This page covers the IgGFc-binding protein N-terminal domain-containing protein from the Bacteroidota/Chlorobiota group.

Target sequence: MAVVVIKIEQWGNCYHAQDAKVQNNDTVLIATEVQNQQFKIVVPNQDGFFNSSPVITGTVDSNTTLGLGNVTGSGRATKYYTIDPGCEAPPRIIRQS

Starting antibody Fv (heavy chain H:, light chain L:, each numbered sequentially from its first residue): VH: EVQLLESGGGLVQPGGSLRLSCAASGFTVSSYAMSWVRQAPGKGLEWVSAISESTGSTYYADSVKGRFTISRDNSKNTLYLQMNSLRAEDTAVYYCAKNVNGILYWGQGTLVTVSS VL: DIQMTQSPSSLSASVGDRVTITCRASQSNDLGLNWYQQKPGKAPKLLIYAASYLRSGVPSRFSGSGSGTDFTLTISSLQPEDFATYYCQQEDYDDRLTFGQGTKVEIK

Computed backbone of the complex, before any changes:
């Protein structure tokens, strides 16, 4: 069990986050060091990838993090989510096993 | 601005060695998976090696396994490819690439020629 | 390891033509499929990522489609600057990558 921190960063002319590689029971947070910018986050969770609401939403800025809860389930799966404003390609959370 | 500058290519005899360098600027090399990709003259792109961002685990194409070693020096923000036991089929332009979510951002390449 | 079969290996076309390039993976995974354009003497340039997302600044005449093992790059109305070689690239686990062999698009 680990705490995985997803960092929103500037990526050329847009904002993005690197793939988050997670295991069952990991705790996942979204944060940023980007100053003077607030991000809206939407993580679809109808399939129960996290032990959380069916849709996880919130805001993130340099003073505010968003917790996604604990990763649940087993086997390989990829969860796409959105960062707004952000790059068009959705960032990913990858459960490795 | 993100930039990757490869160096260390040149002419070498079969069985010889070279070390390629890739100086990175605009980002921290240890924060991203990094890759080497090569292209033989007139041929397609071939993935060669990668080093993972967090663990530093290394991976190699079968064609180079045991002969090539990828590494990084975080104090110099530089990626390396040590190439040993070079063969004629290793002749290629070698690109350094930053890997962001499976997408490559390429340097300009450095030519390695393996010839007697 | 995933093998990528790209077709055709080359084609000749006129300005204004619709061009279609396909890639087939030997197996699917849950990772992305990306498309690059390469002109002689230059590094490859990203066009499409995650099968269908257009990189910012790439003209809208480029589009990508497909899922699973079958993927397509389409140029709806070929322009003079589009004569190049195109590669698909499948992501794999452990930061491994596989490229198609490329498709050279030449002026007729």
């Amino acid at each position: 069990m680990a705490v995985v921190v997803i960092k929103i960063e500037q990526w050329g002319n847009c904002y993005h986050a690197q793939d988050a590689k997670v295991q069952n029971n990991d705790t996942v947070l979204i944060a940023t060091e980007v100053q003077n910018q607030q991000f809206k986050i939407v993580v679809p969770n109808q399939d129960g990838f996290f032990n959380s609401s069916p849709v996880i939403t919130g805001t993130v800025d340099s003073n505010t993090t968003l917790g996604l809860g604990n990763v649940t389930g087993s086997g390989r799966a990829t969860k796409y989510y959105t960062i707004d404003p952000g790059c068009e390609a959705p960032p990913r959370i990858i459960r490795q096993s | 601005e993100v930039q990757l500058l490869e160096s260390g290519g040149g002419l070498v005899q079969p069985g010889g060695s070279l070390r390629l360098s890739c100086a990175a600027s605009g980002f921290t090399v240890s924060s991203y998976a990094m890759s080497w990709v090569r292209q033989a003259p007139g041929k397609g792109l071939e993935w060669v090696s990668a080093i993972s961002e967090s663990t530093g685990s290394t991976y190699y194409a079968d064609s180079v396994k045991g002969r090539f070693t990828i590494s990084r020096d975080n104090s110099k923000n530089t990626l390396y490819l040590q190439m040993n036991s070079l063969r004629a089929e290793d002749t290629a332009v070698y690109y350094c690439a930053k890997n962001v979510n499976g997408i490559l951002y390429w340097g300009q390449g450095t030519l390695v020629t393996v010839s007697s | 390891d995933i093998q990528m079969t790209q077709s055709p290996s080359s084609l000749s076309a006129s300005v204004g033509d619709r061009v279609t390039i396909t890639c087939r993976a030997s197996q699917s995974n849950d990772l992305g499929l990306n498309w690059y354009q390469q002109k002689p003497g230059k590094a490859p340039k990203l066009l499409i990522y995650a099968a269908s997302y257009l990189r910012s600044g790439v003209p809208s005449r480029f589009s990508g489609s497909g899922s699973g093992t079958d993927f397509t790059l389409t140029i709806s109305s070929l322009q003079p600057e589009d004569f190049a070689t195109y590669y698909c690239q499948q992501e794999d686990y452990d930061d491994r990558l596989t490229f198609g062999q490329g498709t050279k698009v030449e002026i007729k």

Every complex structure here was computed, and every verdict on binding was read from those models and their interface scores; nothing was measured.

## Trial 1: L:Tyr93 to Phe

L:Tyr93 sat in CDR-L3, where it hydrogen-bonded to the target's Arg76 and lay against the same residue. The substitution removed only its hydroxyl.

Adding L:Tyr93 to Phe to the binder was predicted to make binding weaker, so the starting design remained the working design. The Phe ring still rested on Arg76 and also reached Ile94, but the hydrogen bond was gone. That loss probably outweighed the extra nonpolar contact.

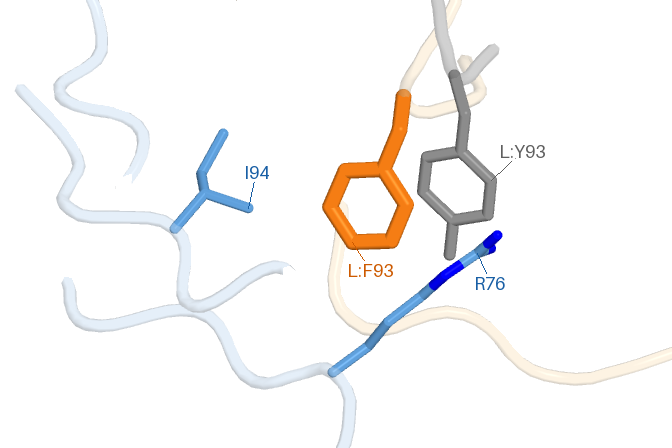
L:Tyr93 to Phe, with the old side chain in gray, the new one in orange and the target's Arg76 and Ile94 in blue. Here and below, any dashes link polar atoms that lie close in one sampled model; a bond that most other predictions lack is treated as absent in the text.

## Trial 2: L:Asp30 to Trp

L:Asp30, in CDR-L1, touched the target's Arg76 and Thr78 and hydrogen-bonded to Thr78. Trp replaced a small acid with a large, neutral aromatic.

The L:Asp30 to Trp variant was predicted to bind the target far worse, and it was not carried forward. The model did not settle on a trustworthy placement for this complex, so its new contacts cannot be read. Losing a negative charge beside Arg76 may have contributed.

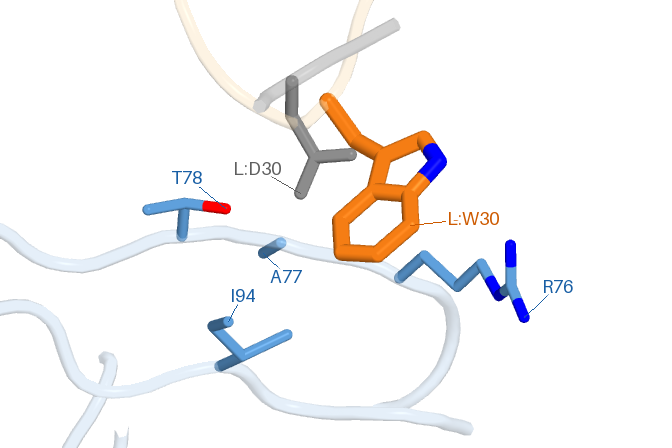
L:Asp30 to Trp, shown with the target's Arg76, Ala77, Thr78 and Ile94.

## Trial 3: H:Tyr32 to Phe

H:Tyr32, in CDR-H1, hydrogen-bonded to the target's Glu9 and lay over Gln18. As in the first trial, the substitution took away a hydroxyl and kept the ring.

Affinity annotation (H:Tyr32 to Phe): predicted improvement over the working design. The substitution was kept. Phe gave up the bond to Glu9 but now met Trp11 as well as Gln18. A purely nonpolar ring probably suits the neighborhood of Trp11 better than one carrying a hydroxyl. Elsewhere, H:Val100 reached Ala89, the side chain of H:Asn101 bonded to the backbone of Pro90, and L:Arg55 settled against Glu88, while L:Tyr49 lost its packing on Ala89.

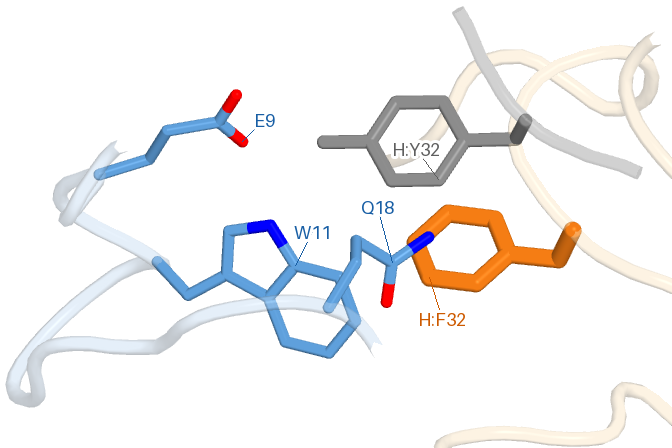
H:Tyr32 to Phe, shown with the target's Glu9, Trp11 and Gln18.

## Trial 4: L:Tyr53 to Arg

L:Tyr53, in CDR-L2, made no lasting contact with the target. Arg offered a longer, positively charged side chain at the same place.

Should L:Tyr53 to Arg be adopted, the target was predicted to be held more tightly, and it was adopted into the working design. The new side chain lay against the target's Tyr80. The likely benefit is reach: a long side chain found a partner where the old one had none.

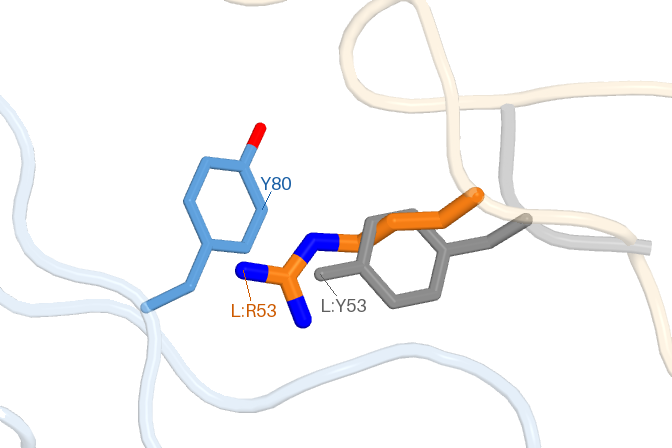
L:Tyr53 to Arg, shown with the target's Tyr80.

## Trial 5: H:Phe32 to Tyr

This substitution put the original Tyr back at CDR-H1 position 32, now alongside L:Arg53. In the working design, H:Phe32 was in contact with the target's Trp11 and Gln18.

What H:Phe32 to Tyr did, basically, was reduce predicted binding, and H:Phe32 stayed. Tyr kept Gln18 but exchanged Trp11 for His16. H:Val2 moved onto Trp11, and the side chain of L:Tyr49 bonded to the backbone of Glu88, yet these gains did not rescue the variant. The result agrees with Trial 3: the added hydroxyl was probably a poor fit near Trp11.

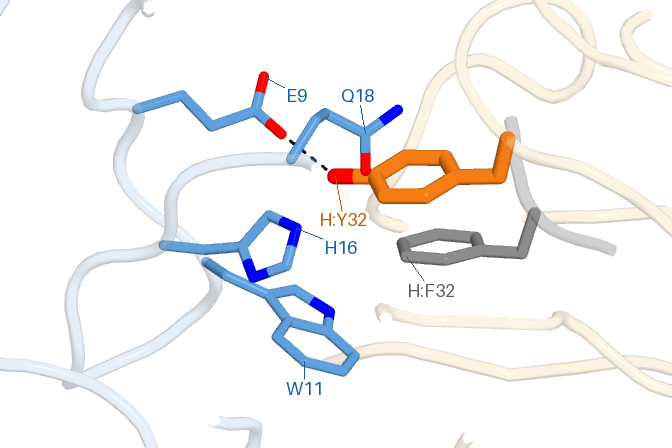
H:Phe32 to Tyr, shown with the target's Glu9, Trp11, His16 and Gln18.

## Trial 6: H:Phe32 to Tyr with H:Gly102 to Thr

The same CDR-H1 change was now paired with one in CDR-H3. H:Phe32 again covered Trp11 and Gln18, while H:Gly102 made only marginal contact with the target's Arg92.

H:Phe32 to Tyr with H:Gly102 to Thr vs. the working design: far weaker, by prediction. Neither substitution was kept. Tyr32 touched Trp11, His16 and Gln18 and hydrogen-bonded to His16, while Thr102 did little more at Arg92 than Gly had. H:Val100 lost Ala89, the backbone of H:Asn101 lost its bond to Arg92, and H:Tyr105 lost its bond to Glu88. New contacts from H:Val2 and H:Phe27 to Trp11, and from the L:Leu31 backbone to Arg92, did not compensate. The drop was larger than with Tyr32 alone, so Thr102 may have added harm, though the pair does not prove it.

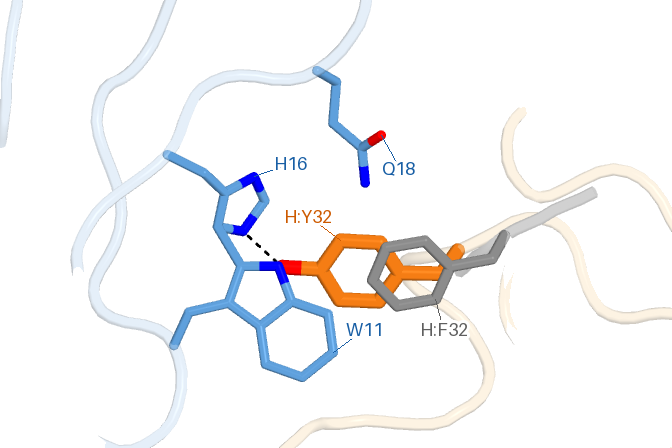
H:Phe32 to Tyr from the paired variant, shown with the target's Trp11, His16 and Gln18.

## Trial 7: H:Gly102 to Ser

Here CDR-H3 position 102 changed alone. Gly, which has no side chain, had only grazed the target's Arg92; Ser brought a small hydroxyl.

Adding H:Gly102 to Ser to the binder was predicted to make binding much weaker, and Gly was retained. Ser did hydrogen-bond to Arg92, but the salt bridge from L:Glu91 to that same Arg disappeared. Exchanging a charge pair for a neutral hydrogen bond was probably a poor bargain. L:Asp30 also shifted from Arg76 to Thr78, and L:Leu31 gained contacts with Arg92 and Ile94.

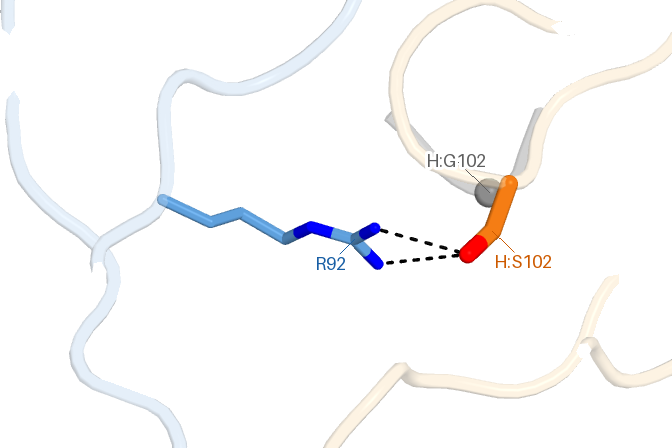
H:Gly102 to Ser, shown with the target's Arg92.

## Trial 8: L:Gly32 to Leu

L:Gly32, in CDR-L1, came only slightly into contact with the target's Tyr80 and Arg92. Leu added a nonpolar side chain.

The L:Gly32 to Leu variant was predicted to bind the target worse, so Gly stayed. Leu rested on Tyr80, and its backbone bonded to the same residue. However, L:Arg53 lost its place on Tyr80, H:Phe32 lost Gln18, and the L:Asp30 backbone lost its bond to Thr78. The bulkier side chain probably displaced contacts that were already useful, despite new packing on Thr78 by L:Asp30 and L:Leu31.

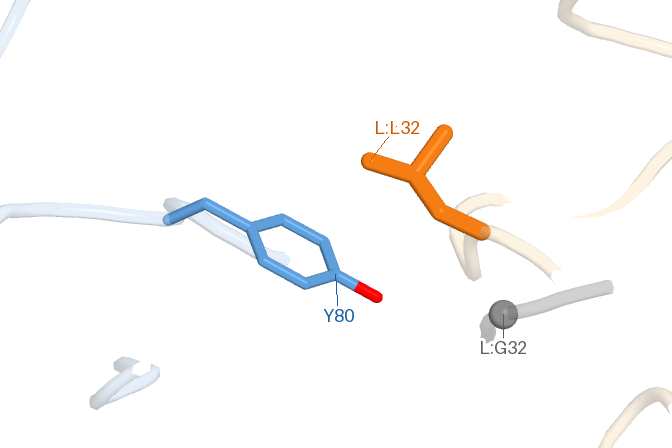
L:Gly32 to Leu, shown with the target's Tyr80.

## Trial 9: L:Asp30 to Ile with L:Ser56 to Lys

L:Asp30 now formed a salt bridge with the target's Arg76, touched Ala77, and bonded to Thr78 through both backbone and side chain. L:Ser56, in CDR-L2, sat at the edge of Glu88.

Affinity annotation (L:Asp30 to Ile with L:Ser56 to Lys): a large predicted decline from the working design. Both substitutions were dropped. Neither new residue held a lasting contact, even though Lys carries the charge opposite to Glu88. L:Leu31 gained Ile94 and L:Tyr93 gained Ala77, which was not enough. Losing the acid beside Arg76 is a likely contributor, but the two changes cannot be separated here.

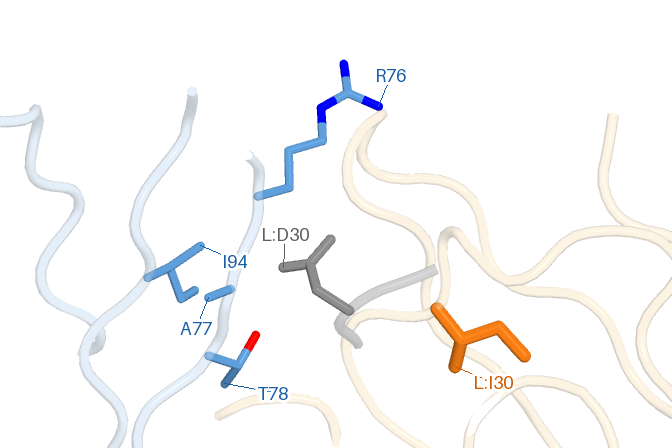
L:Asp30 to Ile from the paired variant, shown with the target's Arg76, Ala77, Thr78 and Ile94.

## Trial 10: H:Asn101 to Arg

H:Asn101 was a hub of CDR-H3. Its side chain bonded to the backbone of the target's Ala17, Asp19 and Pro90 and lay against Gln18 and Asp19, while its own backbone bonded to Arg92.

Should H:Asn101 to Arg be adopted, the target was predicted to be held far more weakly, so Asn stayed. No dependable arrangement of the complex emerged, leaving the fate of individual contacts unknown. A long, charged side chain probably could not stand in for a compact, neutral amide.

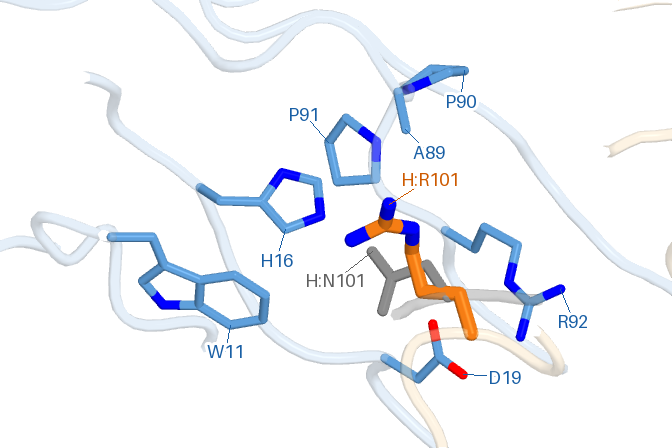
H:Asn101 to Arg, shown with the target's Trp11, His16, Asp19, Ala89, Pro90, Pro91 and Arg92.

## Trial 11: L:Leu31 to Lys with L:Arg55 to Lys

L:Leu31, in CDR-L1, skimmed the target's Thr78 and Ile94. L:Arg55, in CDR-L2, lay against Glu88 and formed a salt bridge with it.

What L:Leu31 to Lys with L:Arg55 to Lys did, basically, was boost predicted binding, and both entered the working design. Lys31 settled against Thr78 and Ile94, and its backbone bonded to Tyr80 and Arg92, although its charge sat uncomfortably near that Arg. Lys55 kept both the packing and the salt bridge at Glu88, as expected from one positive residue replacing another. H:Glu53 also paired with Lys21, and H:Asn101 reached Pro90, while H:Tyr105 lost its bond to Glu88. The fuller contacts of Lys31 may explain the gain, but neither substitution was tested alone.

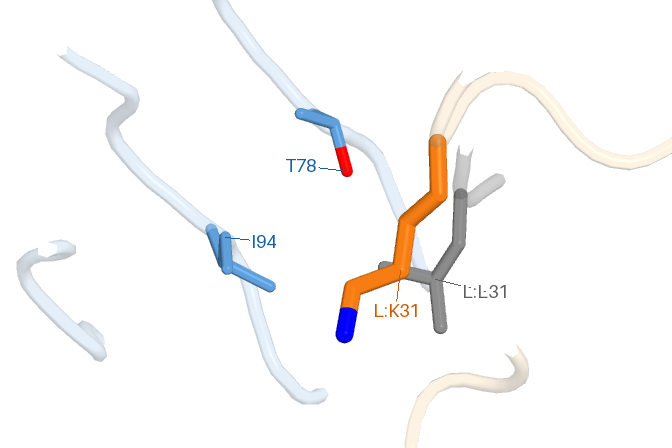
L:Leu31 to Lys from the paired variant, shown with the target's Thr78 and Ile94.

## Trial 12: L:Asp30 to Trp

The substitution from Trial 2 returned in a changed setting. L:Asp30 now touched the target's Ala77 and Thr78, and its side chain bonded to the backbone of Thr78.

L:Asp30 to Trp vs. the working design: far weaker, by prediction. Asp was kept. This time the contacts could be read: Trp covered Arg76, Ala77 and Ile94, and its backbone bonded to Thr78. The acid's own bond was lost, as were H:Asn101's contact with Pro90 and L:Lys55's packing on Glu88. More aromatic surface probably did not replace a small, negatively charged group here.

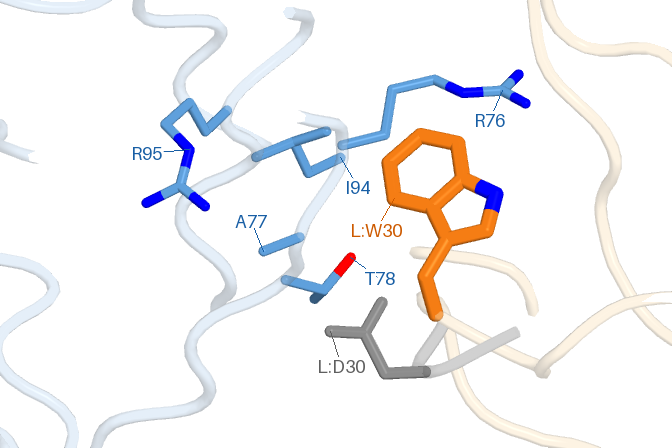
L:Asp30 to Trp in the later working design, shown with the target's Arg76, Ala77, Thr78, Ile94 and Arg95.

## Trial 13: L:Ser56 to Asp

L:Ser56 hydrogen-bonded to the target's Glu88 through both its backbone and its side chain. Asp placed a negative charge next to that acid.

Adding L:Ser56 to Asp to the binder was predicted to make binding no different, and the working design kept Ser. The backbone bond survived and Asp gained packing on Glu88, but the side-chain bond gave way to two like charges close together. These effects may roughly have cancelled.

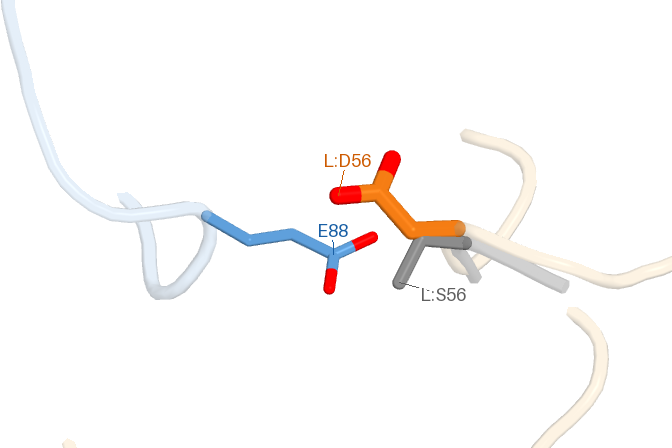
L:Ser56 to Asp, shown with the target's Glu88.

## Trial 14: H:Ser31 to Thr with L:Tyr49 to Trp

The backbone of H:Ser31, in CDR-H1, bonded to the target's Gln18. L:Tyr49, a framework residue, touched Glu88 and Pro90, and its side chain bonded to the backbone of Glu88.

The H:Ser31 to Thr with L:Tyr49 to Trp variant was predicted to bind the target far worse, and neither change was kept. Thr31 preserved the bond to Gln18. Trp49 lay on Ala89 and Pro90 but lost the bond at Glu88, which may be part of the cause. H:Phe32 and H:Asn101 also came away from Gln18, and H:Asn101 from Pro90. The blame cannot be assigned to one substitution.

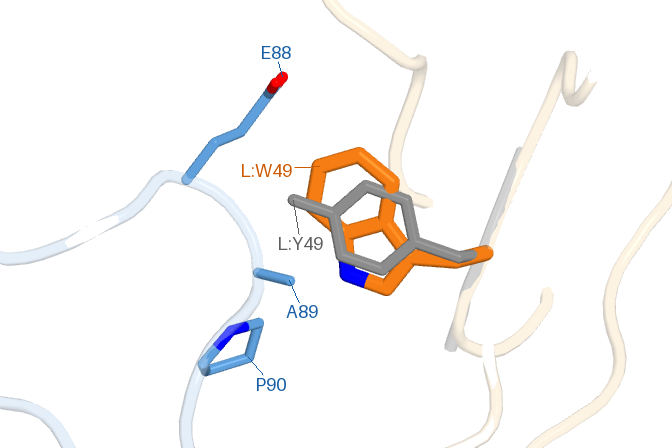
L:Tyr49 to Trp from the paired variant, shown with the target's Glu88, Ala89 and Pro90.

## Trial 15: L:Tyr93 to Arg

By now L:Tyr93 lay against the target's Arg76, Ala77 and Ile94, and its side chain bonded to Thr78 and to the backbone of Ala77 and Thr78. Arg replaced this polar aromatic with a positive charge.

Affinity annotation (L:Tyr93 to Arg): a large predicted decline from the working design. Tyr stayed. Arg93 held no steady contact, and the salt bridge between H:Glu53 and Lys21 was lost too. Repulsion from the nearby Arg76 is a plausible reason. New contacts by H:Lys98 on Trp11 and H:Asn101 on Arg92 did not make up the difference.

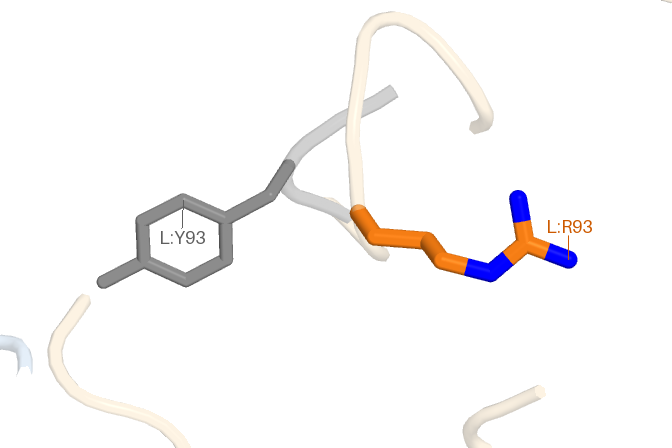
L:Tyr93 to Arg, with the old binder laid onto the new pose and no target residue close enough to be drawn.

## Trial 16: H:Phe32 to Thr with L:Asp30 to His

H:Phe32 covered the target's Trp11 and Gln18. L:Asp30 touched Ala77 and Thr78, with its side chain bonded to the backbone of Thr78.

Should H:Phe32 to Thr with L:Asp30 to His be adopted, the target was predicted to be held far more weakly. Neither was adopted. Thr32 kept only Trp11; His30 moved onto Arg76 and bonded to Thr78 through its backbone alone. The salt bridge from H:Glu53 to Lys21 also vanished, along with H:Asn101's packing on Gln18 and Pro90. Losing an aromatic ring and an acid together probably hurt, in proportions that remain unknown.

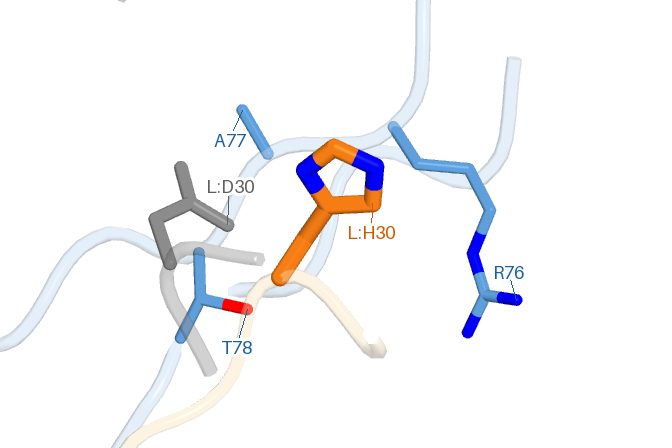
L:Asp30 to His from the paired variant, shown with the target's Arg76, Ala77 and Thr78.

## The final design

The best design overall was the one reached in Trial 11. It carried H:Tyr32 to Phe, L:Tyr53 to Arg, L:Leu31 to Lys and L:Arg55 to Lys, and was predicted to bind far better than the starting design.

Final antibody Fv: VH: EVQLLESGGGLVQPGGSLRLSCAASGFTVSSFAMSWVRQAPGKGLEWVSAISESTGSTYYADSVKGRFTISRDNSKNTLYLQMNSLRAEDTAVYYCAKNVNGILYWGQGTLVTVSS VL: DIQMTQSPSSLSASVGDRVTITCRASQSNDKGLNWYQQKPGKAPKLLIYAASRLKSGVPSRFSGSGSGTDFTLTISSLQPEDFATYYCQQEDYDDRLTFGQGTKVEIK

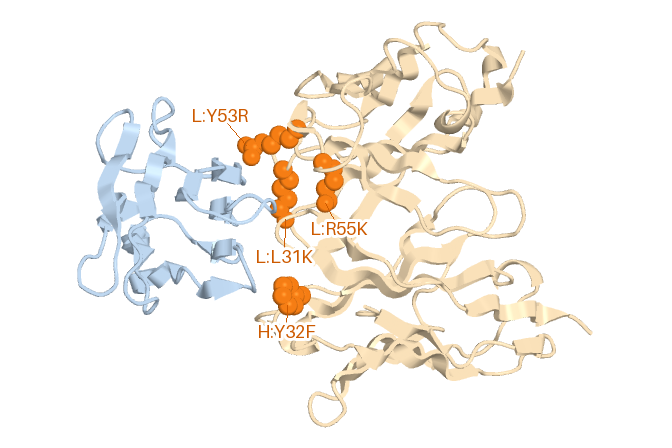
The whole final complex, with the target in pale blue, the binder in pale orange and the side chains that differ from the start as orange spheres.

## What this target wants from a binder

The predictions favored acids facing the target's basic residues. In the final model, H:Glu53 and L:Asp95 paired with Lys21, L:Glu91 with Arg92, and L:Asp94 with Arg76. L:Asp30 belonged to the same region, and every replacement tried there (Trp, Ile, His) was predicted to be far worse, although Ile and His were tested only in pairs.

Near Trp11 and Gln18, H:32 was best as Phe. Tyr was weaker there, and Thr fared badly in a pair. L:93 was best as Tyr, which offers both a ring and a hydroxyl: Phe lost some predicted binding and Arg lost much more. H:101 favored the compact amide of Asn, and H:102 and L:32 favored Gly, since the side chains tried there came with lost contacts elsewhere.

Around Glu88, a positive residue at L:55 kept its salt bridge, while L:56 tolerated Ser or Asp about equally. Tyr at L:49 looked worth keeping, though Trp was tried only alongside another change. Arg at L:53 helped when introduced, but it held no listed contact in the final model, so its role is less certain. Lys at L:31 arrived with a gain shared with L:55.

The things to avoid, on these predictions, are positive charge at L:93, loss of the acid at L:30, and added bulk at tight glycines. A new contact was no guarantee of improvement: several variants gained one and still ranked lower because established partners were lost.